# Designing an antibody Fv against a Dyella solisilvae type 1 fimbrial protein

The target, a type 1 fimbrial protein (possibly just one domain): MALDLPGVVRDSLVITSAAIVPRACTTPNVVVRLGKHMQSEFMGEGYTTAAVRFQIDLNNCPAGMTSIAYRIDAATTVLDATQSVVALDGSSSATGVGVQLLDGSGTTSFPLGRAVNFEGYDPHAGGSYSIPLKARYYQTGSSVGVGPANTSMTFTMIYE

The starting Fv: VH: EVKLVESGPELKKPGETVKISCKASGFTYKFDHTNWVKQAPGKGLKWMGWIYTGNGKLTYADDFKGRFAFSLETSASTAYLQINNLKNEDTATYFCARPGDEDDAMEYWGQGTTLTVSS VL: DIVMTQAPATLSVTPGDRVSLSCRASQSIYDKVYWYQQKSHESPRLLLKYASKLESGIPSRFSGSGSGSDFTLTINSVEPEDVGMYYCQNYHDGLWTFGGGTKLEIK

The site combines strand residues (Arg53 to Gln55, Ser130 and Pro132 to Lys134) with loop residues (Met43 to Thr48, Ala50, Ala51, Asp103 to Ser105, Thr107 and Thr108). Antibody residues carry H: or L: and are numbered sequentially along each chain; unprefixed residues are the target's.

Every structure and binding verdict here comes from computation, not experiment. The starting Fv, which has no reliable pose on the target, is the current lead going in.

## 1. H:D103F

Predicted binding after H:D103F is weaker. This CDR-H3 mutation trades a carboxylate for an aromatic ring. Neither version docks convincingly, so contacts cannot explain the drop.

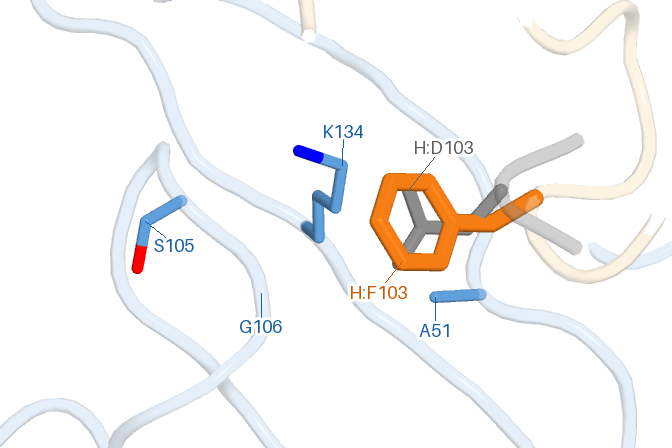
H:D103F near Ala51, Ser105 and Lys134, with the old side chain gray, the new one orange and target residues blue. Dashes in these pictures mark polar contacts in a single prediction; the text goes by what most predictions agree on, which may be fewer bonds.

## 2. H:D103G

From what the model says, H:D103G likely diminishes binding. Glycine removes the side chain and loosens the backbone, and the pose stays uncertain. With both a large and a tiny replacement losing, bulk alone seems an unlikely cause.

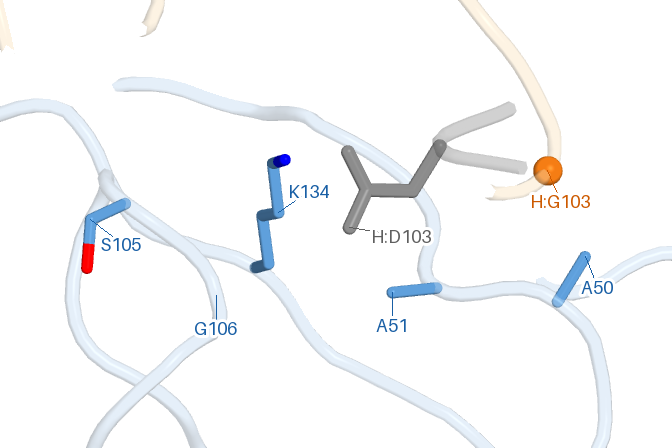
H:D103G with Ala50, Ser105 and Lys134.

## 3. H:D32K

All told, the H:D32K variant is predicted to bind more weakly. It reverses a charge in CDR-H1, which might suit a site containing Arg53 and Lys134 poorly, but there is no trustworthy pose to check.

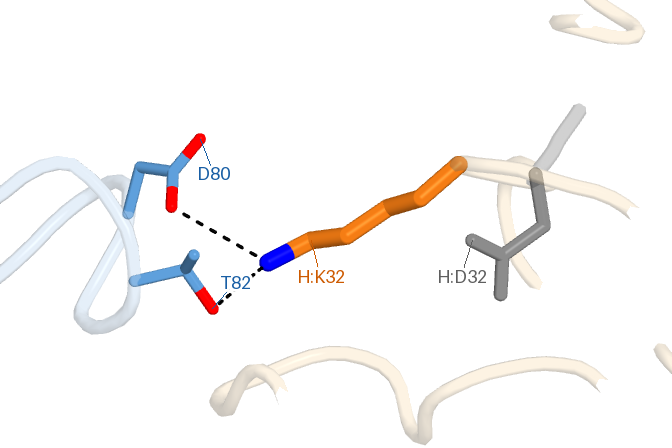
H:D32K near Asp80 and Thr82, with the old binder overlaid on the new pose.

## 4. H:D103R

The binder bearing H:D103R underperforms the current lead in the model, again without a settled pose. Phenylalanine, glycine and arginine all remove the negative charge, hinting that the acid is useful. The starting sequence stays.

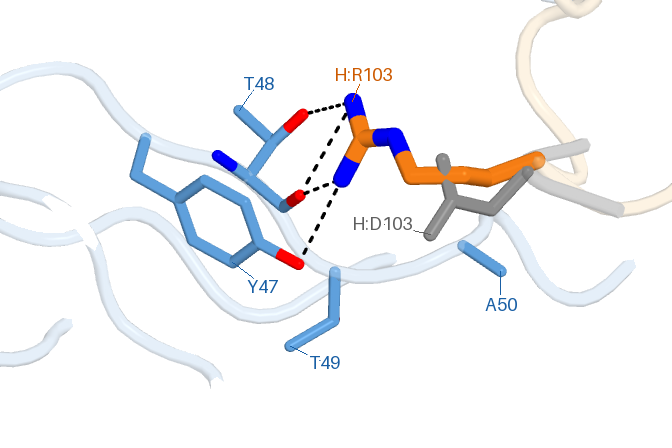
H:D103R beside Tyr47 to Ala50, with the old binder overlaid on the new pose.

## 5. H:F31W

The H:F31W variant has been compared with the current lead, and its predicted binding is better. A credible pose now appears, with H:Trp31 in CDR-H1 lying against Gln55, Ser130 and Pro132. The indole is broader than a phenyl ring and plausibly covers enough strand surface to anchor the Fv. The mutation carries forward.

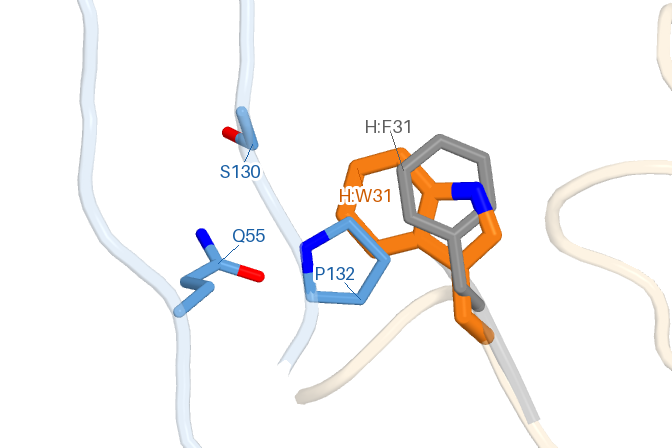
H:F31W with Gln55, Ser130 and Pro132.

## 6. L:D31E + L:Y91Q

Modelled binding after L:D31E + L:Y91Q is far weaker. In the current lead, L:Asp31 of CDR-L1 rests against Met43 and Tyr47 and hydrogen-bonds to Tyr47, while L:Tyr91 of CDR-L3 only grazes Gly106. The variant loses its defined pose. Glutamate's extra methylene could misplace the hydrogen bond, but the two mutations cannot be separated here.

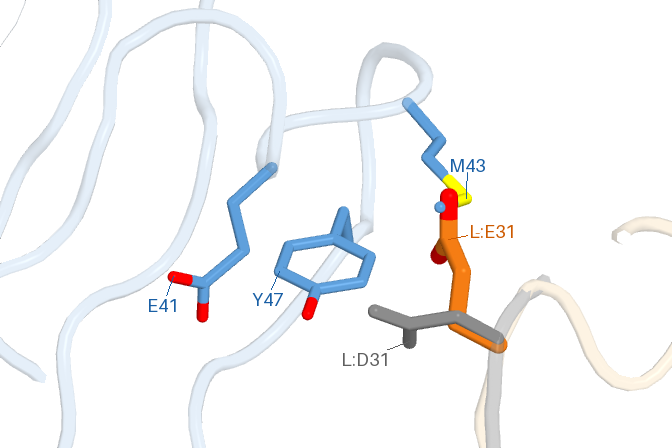
L:D31E with Glu41, Met43 and Tyr47, the variant superimposed on the earlier pose.

## 7. H:E102I

The model says H:E102I likely enhances binding. H:Glu102 in CDR-H3 sat against Ala50, whose methyl group offers a charge nothing; isoleucine lightly brushes Ala50 through Arg53.

The clearer gain is next door, where H:Asp101 forms a salt bridge to Arg53 and hydrogen-bonds to it through its own backbone. Meanwhile, H:Asp103 loses a salt bridge to Lys134 and H:Asp104 leaves Ala50. The benefit may therefore come from resettling the loop more than from hydrophobic burial. This becomes the current lead.

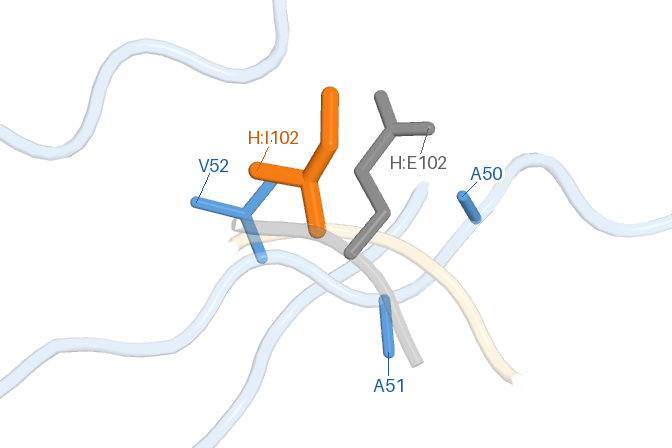
H:E102I with Ala50, Ala51 and Val52.

## 8. L:Y30W

Overall, L:Y30W is predicted to bind about as well as the current lead. L:Tyr30 in CDR-L1 contacts Met43 and Tyr47 and hydrogen-bonds to the Glu45 backbone. Tryptophan keeps the packing and adds Gly46, but gives up that bond.

The heavy chain picks up contacts with Gln55, Ala50 and Lys134, while H:Asp101 loses both links to Arg53. The gains and losses seem to cancel, and tyrosine stays.

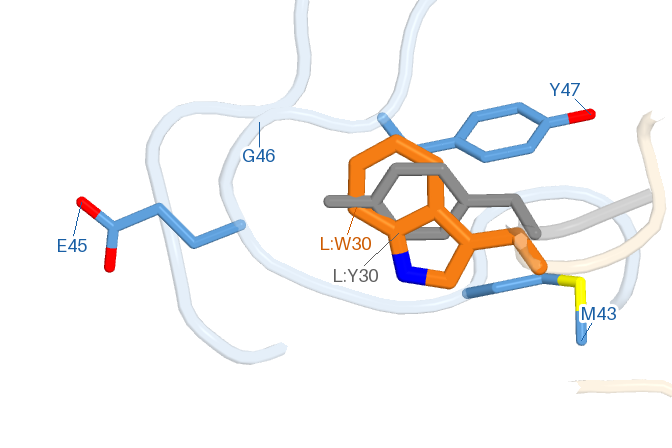
L:Y30W with Met43, Glu45, Gly46 and Tyr47.

## 9. H:D32N + H:D103V

The binder bearing H:D32N + H:D103V falls far below the current lead in predicted binding, and no reliable pose survives. H:Asp32 had formed salt bridges with both Arg53 and Lys134, which neutral asparagine cannot do despite its similar shape. H:Asp103 had no consistent contact, yet replacing it also hurt in earlier steps, so either lost acid could contribute.

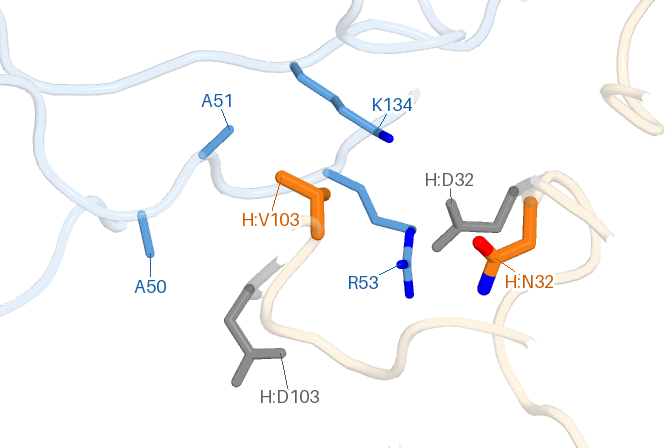
H:D32N + H:D103V with Ala50, Ala51, Arg53 and Lys134.

## 10. H:D32E + L:Y50A

Set against the current lead, H:D32E + L:Y50A is computed to be roughly equivalent. Glutamate preserves both salt bridges, suggesting that charge matters more than exact length at H:32. In CDR-L2, alanine gives up the faint contact between L:Tyr50 and Ala50, while H:Ile102 settles onto Ala50 and H:Asp103 pairs with Lys134. Neither mutation is kept.

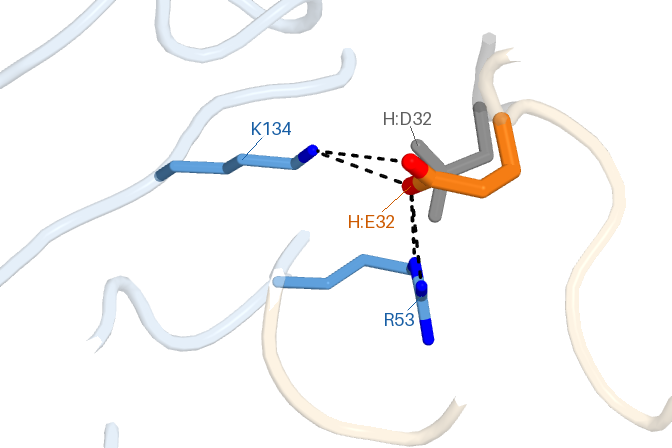
H:D32E with Arg53 and Lys134.

## 11. L:Y30L + L:Y50S

Predicted binding after L:Y30L + L:Y50S is much weaker, and the pose becomes uncertain. Leucine offers neither a flat ring for Met43 and Tyr47 nor a hydroxyl for the Glu45 backbone. Since tryptophan was tolerated at L:30, and the previous step removed the L:50 ring without net cost, losing the L:30 aromatic is the likelier cause. Serine is not tested alone, though.

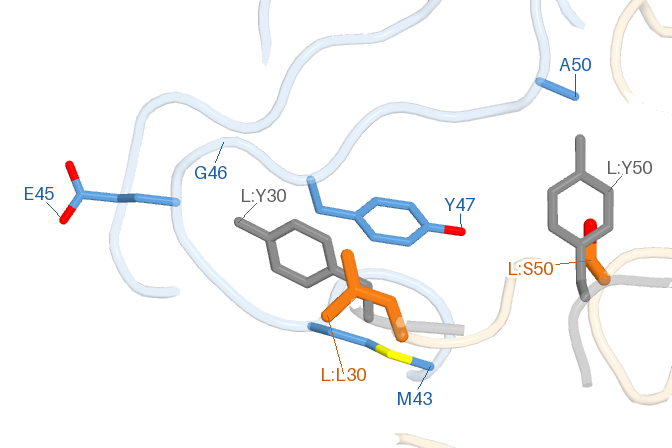
L:Y30L + L:Y50S with Met43, Glu45, Tyr47 and Ala50.

## 12. H:H33L

Going by the model, H:H33L likely enhances binding by a large margin. H:His33 in CDR-H1 touched Ser105 and hydrogen-bonded to its backbone; leucine keeps only the packing. H:Asp103 now forms salt bridges with Arg53 and Lys134, while H:Asp101 loses its salt bridge to Arg53.

Leucine may fit better and cost less to strip of water than a polar imidazole, although the contacts do not fully explain so large a gain. The variant becomes the current lead.

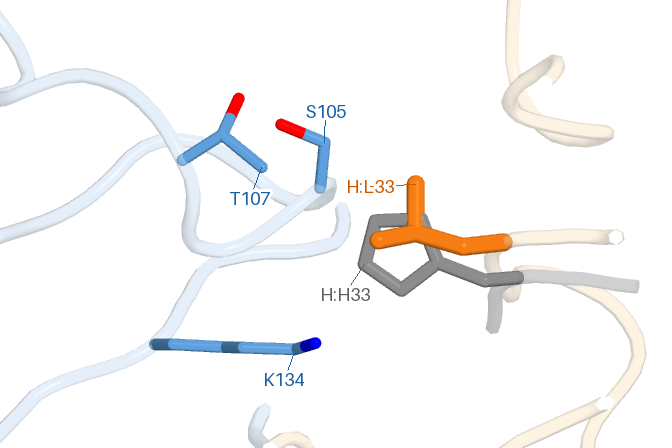
H:H33L with Ser105, Thr107 and Lys134.

## 13. H:Y52F + L:Y91S

All told, the H:Y52F + L:Y91S variant is expected to bind more strongly. In CDR-H2, H:Phe52 keeps tyrosine's contacts with Gly104 and Ser105 and adds Pro132, a nonpolar partner suited to a ring without a hydroxyl. L:Ser91 gives up tyrosine's marginal contacts with Gly106 and Thr107.

H:Trp31 trades Ser130 for Arg53 and Phe54 and hydrogen-bonds to Gln55, while H:Asp103 loses its Arg53 salt bridge and its packing against Lys134. Both mutations carry forward, and neither can be credited alone.

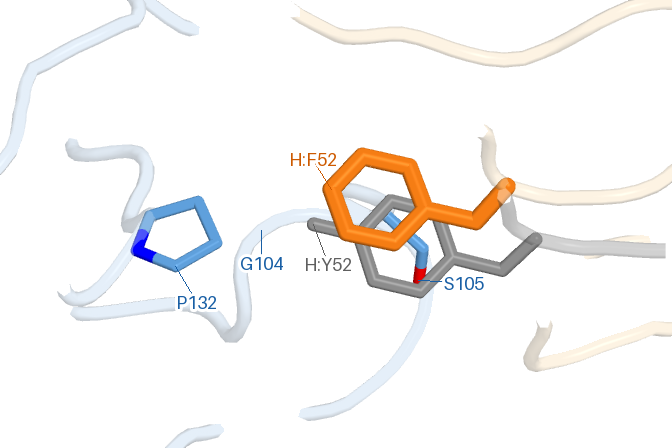
H:Y52F with Gly104, Ser105 and Pro132.

## 14. H:D32S

The binder bearing H:D32S underperforms the current lead in the prediction. H:Asp32 lay against Arg53 and paired with both it and Lys134; short, neutral serine makes no lasting contact. H:Trp31 also shifts back toward Ser130, losing its Gln55 hydrogen bond and its packing on Arg53 and Phe54. This single mutation supports the case for an acid at H:32, and aspartate stays.

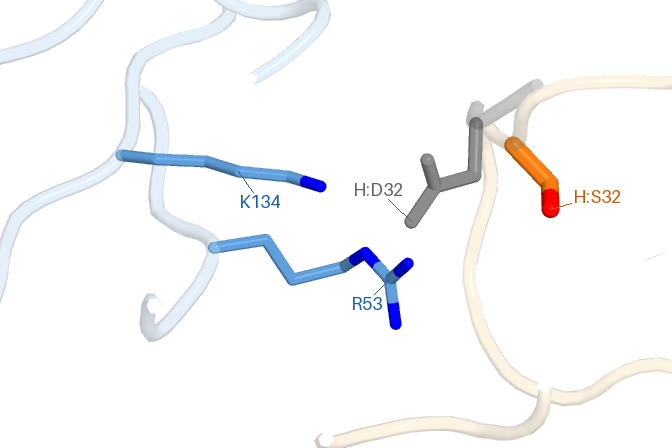
H:D32S with Arg53 and Lys134.

## The best design

The step 13 design, H:F31W + H:H33L + H:Y52F + H:E102I + L:Y91S, has a confidently modelled interface and far better predicted binding than the start.

Its sequence: VH: EVKLVESGPELKKPGETVKISCKASGFTYKWDLTNWVKQAPGKGLKWMGWIFTGNGKLTYADDFKGRFAFSLETSASTAYLQINNLKNEDTATYFCARPGDIDDAMEYWGQGTTLTVSS VL: DIVMTQAPATLSVTPGDRVSLSCRASQSIYDKVYWYQQKSHESPRLLLKYASKLESGIPSRFSGSGSGSDFTLTINSVEPEDVGMYYCQNSHDGLWTFGGGTKLEIK

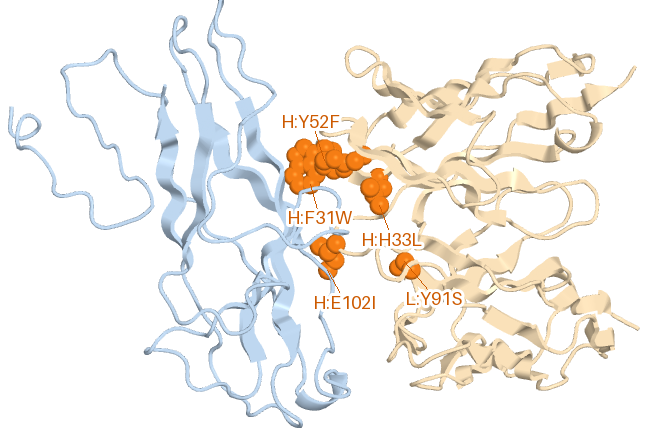
The final complex, target pale blue and binder pale orange, with side chains that differ from the start as orange spheres.

## What this target wants

The predictions favor an acid at H:32 facing Arg53 and Lys134, with aspartate or apparently glutamate serving. Beside it they favor a broad aromatic, H:Trp31, spanning Arg53, Phe54, Gln55, Gly104 and Pro132. Arg53 is a hub, also engaging H:Tyr29 and the backbones of H:Gly100 and H:Asp101.

Around Gly104 and Ser105, the model prefers nonpolar packing from H:Leu33, H:Trp50 and H:Phe52. At the edge of that patch, H:Lys57 pairs with the target's Asp103 and hydrogen-bonds to Thr108, though neither H:50 nor H:57 was varied. In CDR-H3, isoleucine is preferred over glutamate at H:102.

On the light chain, the predictions favor an aromatic at L:30 against Met43 and Tyr47, with L:Asp31 and L:Lys32 hydrogen-bonding to Tyr47. L:50 and L:91 look more forgiving, although they changed only in pairs.

The predictions argue against neutral or positive residues at H:32, and against replacing H:Asp103 even though its contacts come and go. Less certainly, they discourage removing the L:30 ring or lengthening L:Asp31.